# Nanobody replacements against RNA polymerase subunit Rpo5

The target is DNA-directed RNA polymerase subunit Rpo5.

Target sequence: MKVIASIDILRHELVPRFRILTEEEKKQVLERFNTTEKKLPRILADDPAVKVLKAKHGDLLEINRNSRIAGESVYYRIVV

Starting nanobody, numbered sequentially along the chain: DVQLVESGGGLVQPGGSLRLSCAASGDTSGIVKEGWYRQAPGKQRELVATIRLTSYTEYADSVKGRFTISRDNAKNTVYLQMNSLRPEDTAVYYCNAVTAPNLYYNENYWGQGTLVTVSS

Every structure and verdict here comes from prediction, and none from measurement.

## 1. L103G

The binder's L103, in CDR3, rests against target F33 and P41. If it becomes glycine, the complex is predicted to form less readily, so the starting design remains the incumbent.

G103 only grazes those residues. Glycine removes the side chain and makes the loop more flexible, and the likely cost is leaving a hydrophobic patch of the target uncovered.

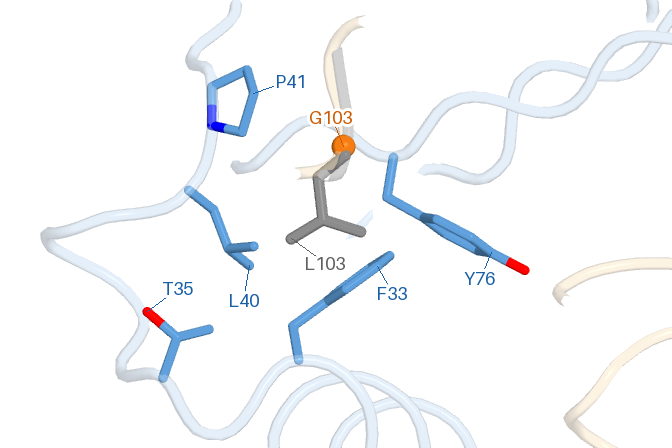
L103G near target F33, L40 and P41, with the old side chain in gray, the new one in orange and the target's residues in blue. Throughout, dashed lines are the polar contacts of just the one model drawn; the text goes by what most predictions agree on, which may be fewer bonds.

## 2. V98Y

The binder's V98, also in CDR3, lies against target E72. With tyrosine here, predicted engagement of the target wanes sharply, and the incumbent stays.

Y98 meets target S73 instead of E72. Binder A100 gains target F33, but binder V32, L53 and N106 each give up a contact. The ring is probably too large to sit beside this target strand without shifting the rest of the interface.

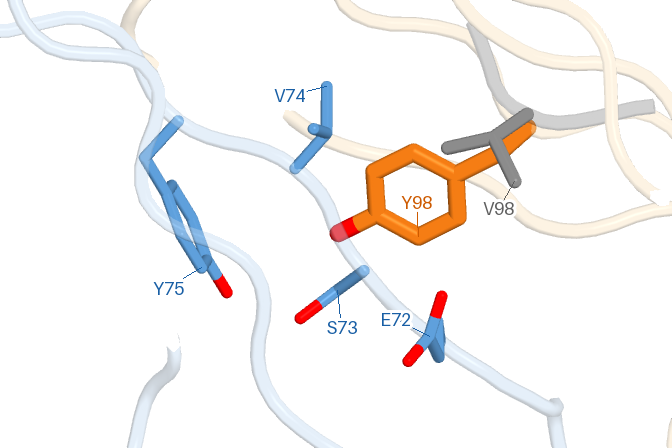
V98Y beside target E72, S73, V74 and Y75.

## 3. K33R

The binder's K33, in CDR1, forms a salt bridge with target E72 and leans on both E72 and V74. Predicted binding improves with arginine, and K33R becomes the incumbent.

R33 keeps the same partners. Elsewhere, binder A100 reaches target F33 and binder L103 reaches target L40, while a few other contacts lapse. Arginine's longer reach and broad guanidinium group may hold the acid in a way that seats CDR3 better, though the contacts alone do not settle the reason.

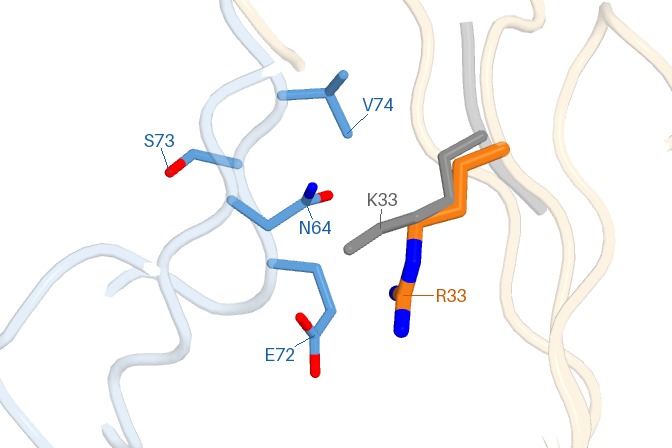
K33R among target N64, E72, S73 and V74.

## 4. N106Q

The binder's N106, in CDR3, touches target S73 and hydrogen-bonds to the backbone of target V74. The predicted verdict on the glutamine variant is an impaired binder, and it is set aside.

Q106 keeps the hydrogen bond and adds packing against V74, so no lost contact explains the result. One possibility is that the extra methylene makes the same bond harder to form without strain.

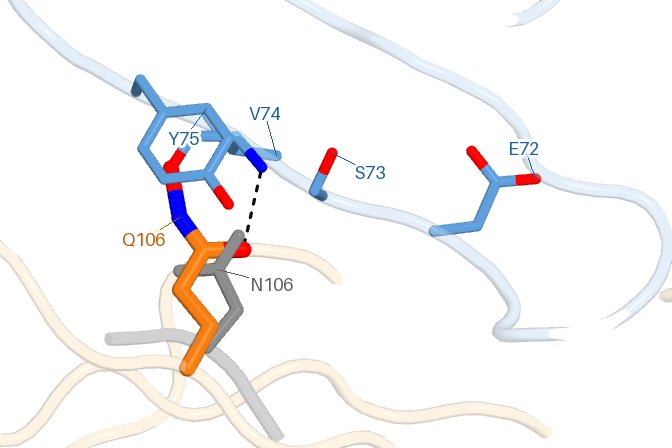
N106Q along target E72, S73, V74 and Y75.

## 5. V98P+N102D

In CDR3, binder V98 contacts target E72, while binder N102 only brushes target F33. With proline and aspartate in their places, predicted affinity is flagged as far down, and the incumbent stands.

The design has no reliable modelled placement on the target. Proline removes a backbone NH and may distort the base of CDR3, while aspartate brings charge near a hydrophobic patch. Either replacement, or both, could be responsible.

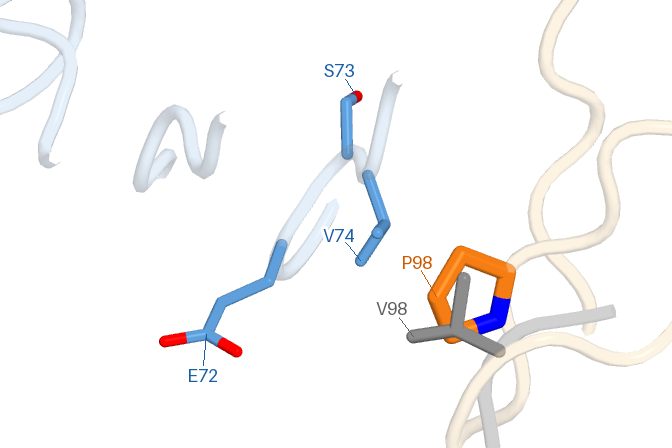
V98P, shown with target E72, S73 and V74.

## 6. V98L

This design changes only binder V98, the neighbor of target E72. If it becomes leucine, the complex is expected to form less readily, which leaves K33R as the incumbent.

L98 spreads across target E72, S73 and V74, and binder R33 gains a hydrogen bond to target N64, although binder N108 loses target G71. Wider contact is therefore no guarantee of a better fit. Leucine branches farther from the backbone than valine, and that shape may suit the space less well.

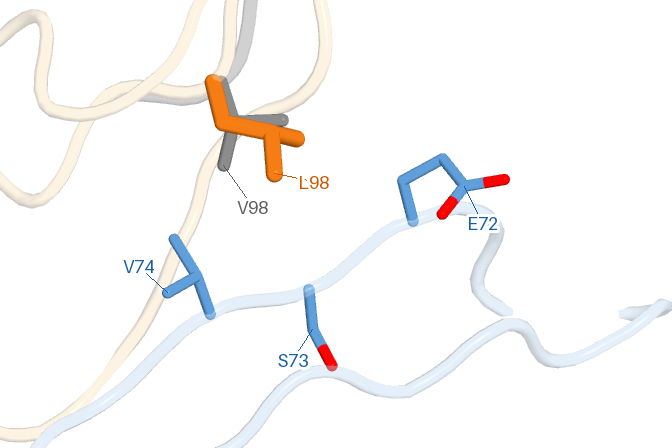
V98L against target E72, S73 and V74.

## 7. I31L

The binder's I31, in CDR1, makes only glancing contact with target R32. With leucine, predicted engagement persists about unchanged, and the incumbent is kept.

L31 is just as peripheral. A side chain that contributes so little to the interface can plausibly be exchanged for its isomer without consequence.

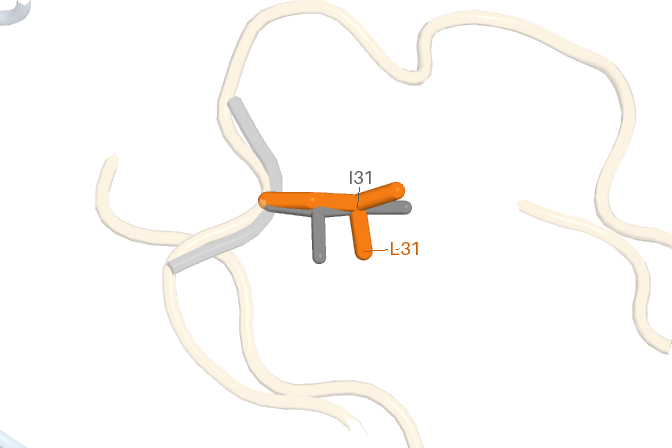
I31L, with no target residue near enough to be drawn.

## 8. N106D

Aspartate replaces binder N106, whose amide is hydrogen-bonded to the target's V74 backbone beside S73. Predicted binding worsens greatly, and the replacement is dropped.

No dependable bound arrangement emerges. Aspartate is almost the same shape as asparagine, which points to chemistry as the cause. Its carboxylate cannot donate a hydrogen bond, and it brings negative charge toward the strand carrying target E72.

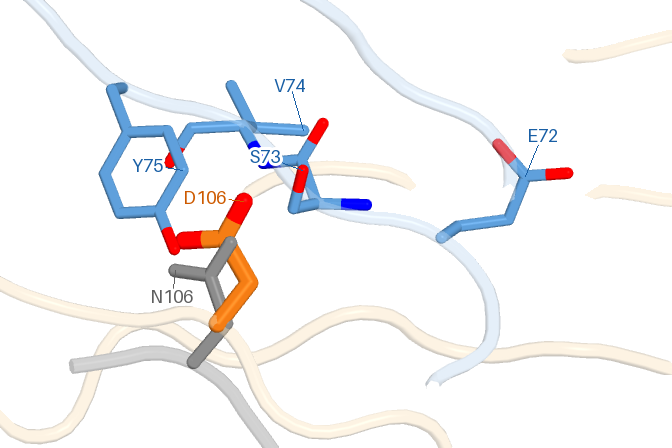
N106D, laid onto the earlier design's pose, beside target E72, S73, V74 and Y75.

## 9. R33K+Y56F

Binder R33 pairs with target E72 and touches V74, while binder Y56, in CDR2, lies against target R19. This design restores the lysine and removes the tyrosine hydroxyl. The computed verdict is an impaired binder, so the incumbent keeps R33 and Y56.

K33 retains the salt bridge and hydrogen-bonds to target N64, but sits near the like charge of target R17. F56 still contacts R19. The CDR3 contacts with target F33 and L40 that arrived with arginine disappear. This agrees with design 3 in favoring arginine, although Y56F may share the cost.

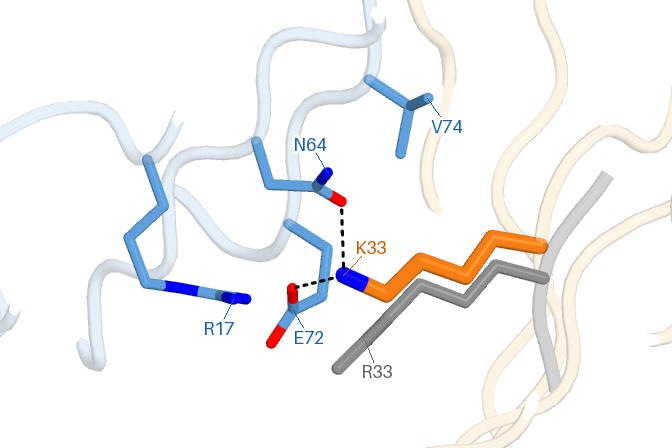
R33K among target R17, N64, E72 and V74.

## 10. Y56E+L103W

Binder Y56 rests on target R19, and binder L103 covers target F33, L40 and P41. With glutamate and tryptophan at these positions, the predicted affinity flag points steeply down, and neither is carried forward.

The complex cannot be modelled with confidence. Glutamate could in principle pair with R19, but it gives up the aromatic face, and tryptophan may overfill the space that leucine occupies. This design cannot separate the two effects.

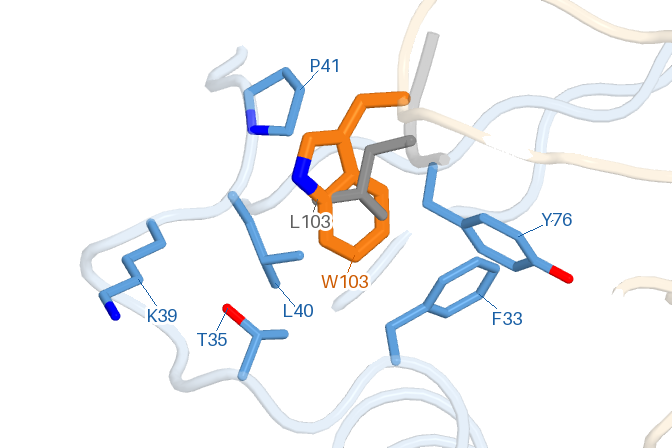
L103W, shown with target F33, K39, L40, P41 and Y76.

## 11. Y56F+A100G

Binder Y56 contacts target R19, and binder A100, in CDR3, contacts target F33. If they become phenylalanine and glycine, the complex is predicted to form less readily, and the incumbent is unchanged.

F56 stays on R19, but G100 hardly reaches F33, and binder T54 loses target Q28. The missing alanine methyl and a looser loop offer a plausible explanation. However, Y56F appears in design 9 as well and is never tested alone, so it cannot be assumed harmless.

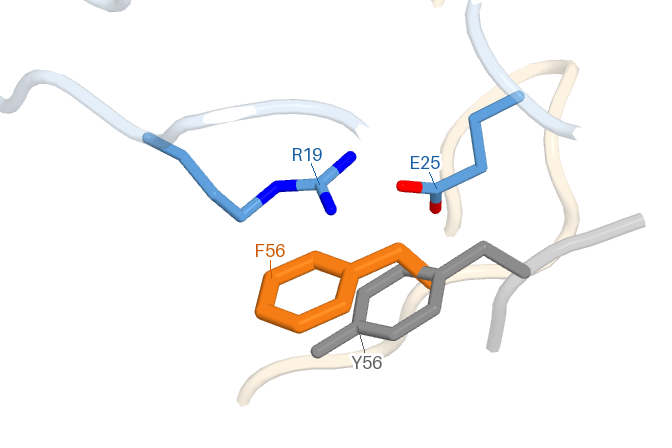
Y56F near target R19 and E25.

## 12. V32Q+L103Q

Binder V32, in CDR1, sits against target V74, and binder L103 against target F33, L40 and P41. With glutamine at both positions, predicted engagement wanes severely, and the design is set aside.

There is no trustworthy pose to inspect. Both replacements put a polar amide where a hydrocarbon side chain meets nonpolar target surface, which probably costs hydration without supplying a hydrogen-bond partner. Their separate shares are unknown.

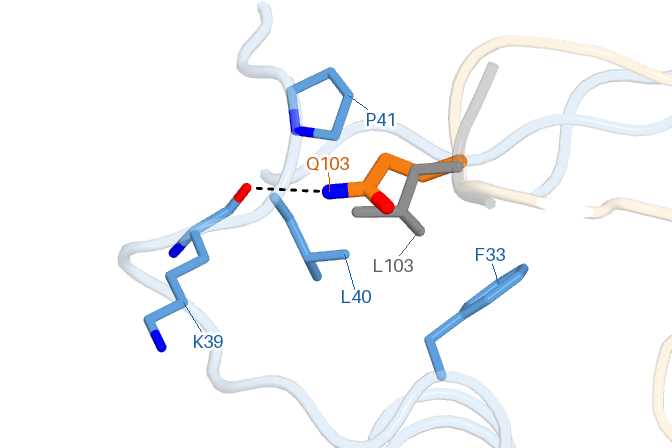
L103Q, shown with target F33, K39, L40 and P41.

## 13. L53F+V98I

Binder L53, in CDR2, touches Q28 and R32 on a target helix, and binder V98 touches target E72. With phenylalanine and isoleucine, predicted binding improves. Both join K33R in the new incumbent.

F53 extends its contact to target V29, and I98 to target S73. Binder R33 stops packing against E72 but keeps the salt bridge and gains hydrogen bonds to target N64 and N66. The binder's framework W110 now meets E72 as well. The ring may cover the helix more fully, while isoleucine adds a little bulk and keeps valine's beta branch. Neither replacement can be credited alone.

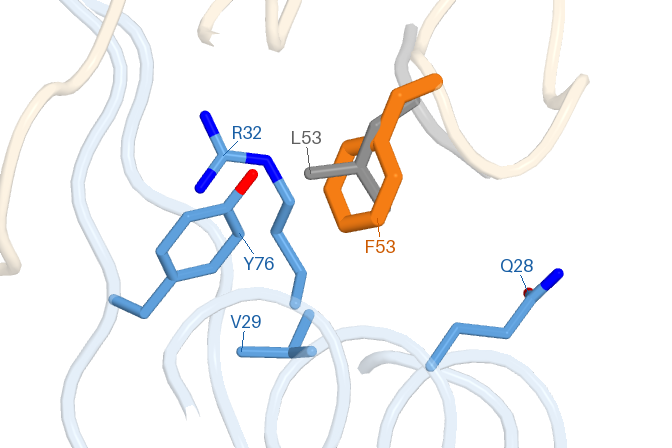
L53F against target Q28, V29, R32 and Y76.

## 14. R52Y

The binder's R52, in CDR2, forms a salt bridge with target E62 while lying near the like charge of target R19. The tyrosine variant is predicted to be an impaired binder, so R52 stays.

Y52 lies against E62 and target N64 and hydrogen-bonds to the latter, but the salt bridge is gone. Hydrogen bonds from binder R33 to target N66 and from binder T54 to target E25 also lapse. The charge pair with E62 seems to be worth more than relief from R19.

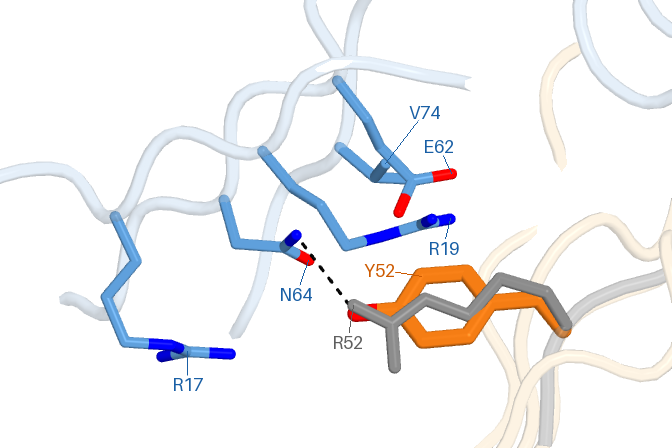
R52Y among target R17, R19, E62 and N64.

## 15. I98L

The binder's I98 contacts target E72 and S73. With its isomer leucine, predicted affinity is flagged down, and the incumbent retains isoleucine.

L98 again reaches target V74, but binder R33 loses both V74 and its bond to target N66, and binder W110 leaves E72. Since the two side chains are the same size, shape is the likely cause. Together with design 6, this suggests that leucine fits less well than a beta-branched residue.

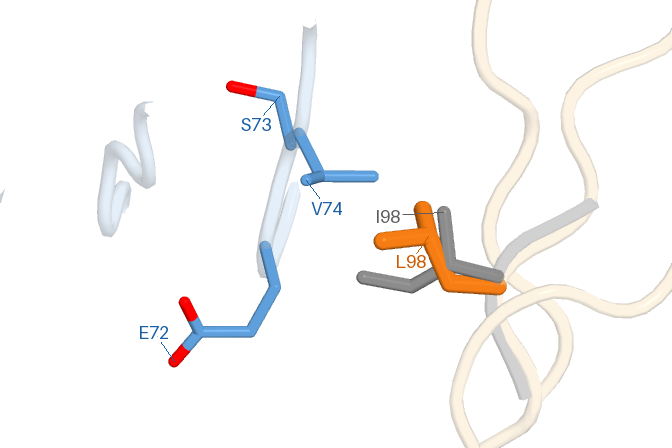
I98L against target E72, S73 and V74.

## 16. N106L

Binder N106 still touches target S73 and bonds to the target's V74 backbone. If it becomes leucine, the complex is predicted to form far less readily, and the incumbent stands.

L106 lies against S73 and V74 but has no side-chain group for the hydrogen bond. CDR2 also shifts, with binder F53 leaving target R32 for L21 and E25, and binder T54 losing E25. Across the replacements at 106, the amide appears to matter most, since glutamine costs less than aspartate or leucine.

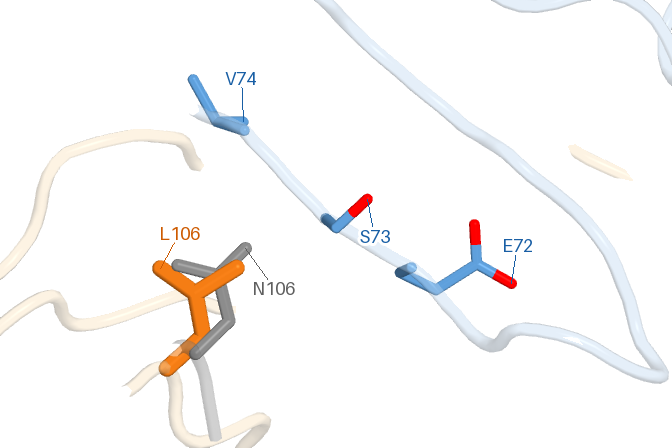
N106L beside target E72, S73 and V74.

## The resulting design

The best design overall is design 13, carrying K33R+L53F+V98I. It is predicted to bind far better than the starting nanobody, and its interface is modelled with confidence.

Its sequence: DVQLVESGGGLVQPGGSLRLSCAASGDTSGIVREGWYRQAPGKQRELVATIRFTSYTEYADSVKGRFTISRDNAKNTVYLQMNSLRPEDTAVYYCNAITAPNLYYNENYWGQGTLVTVSS

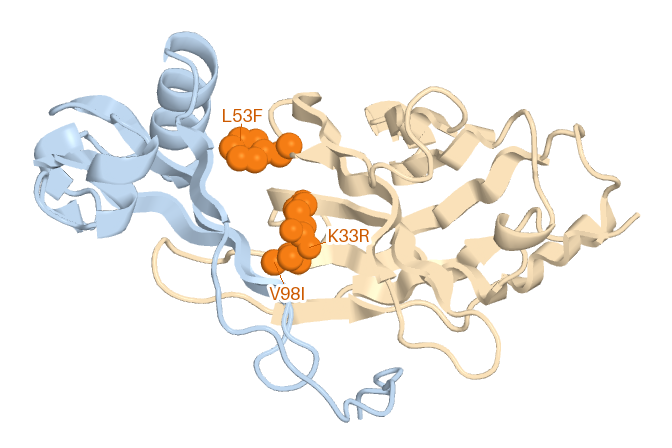
The whole final complex, with the target in pale blue, the binder in pale orange and the side chains that differ from the start as orange spheres.

## What the predictions favor for Rpo5

The target strand from E72 to V74 is central. The predictions favor arginine at binder position 33 to pair with E72, a beta-branched hydrophobic residue at 98, and asparagine at 106 to bond to the V74 backbone. Binder Y37, N108 and W110 also surround E72, though they are untested.

Target F33, L40 and P41 appear to want nonpolar cover, supplied by binder L103 and A100. In CDR2, the favored design places F53 on the target helix and keeps R52 paired with target E62. Binder Y56 on target R19 and V32 on target V74 are reasonable to retain, although each is changed only alongside another position. Binder position 31 tolerates a conservative exchange.

The predictions argue against leucine or tyrosine at binder position 98, glycine at 103, tyrosine at 52, and glutamine, aspartate or leucine at 106. Proline at 98 and tryptophan or glutamine at 103 are suspect on the evidence of paired replacements only. Extra contact is a poor guide on this surface, where the predictions favor side chains matched in shape, charge and hydrogen bonding.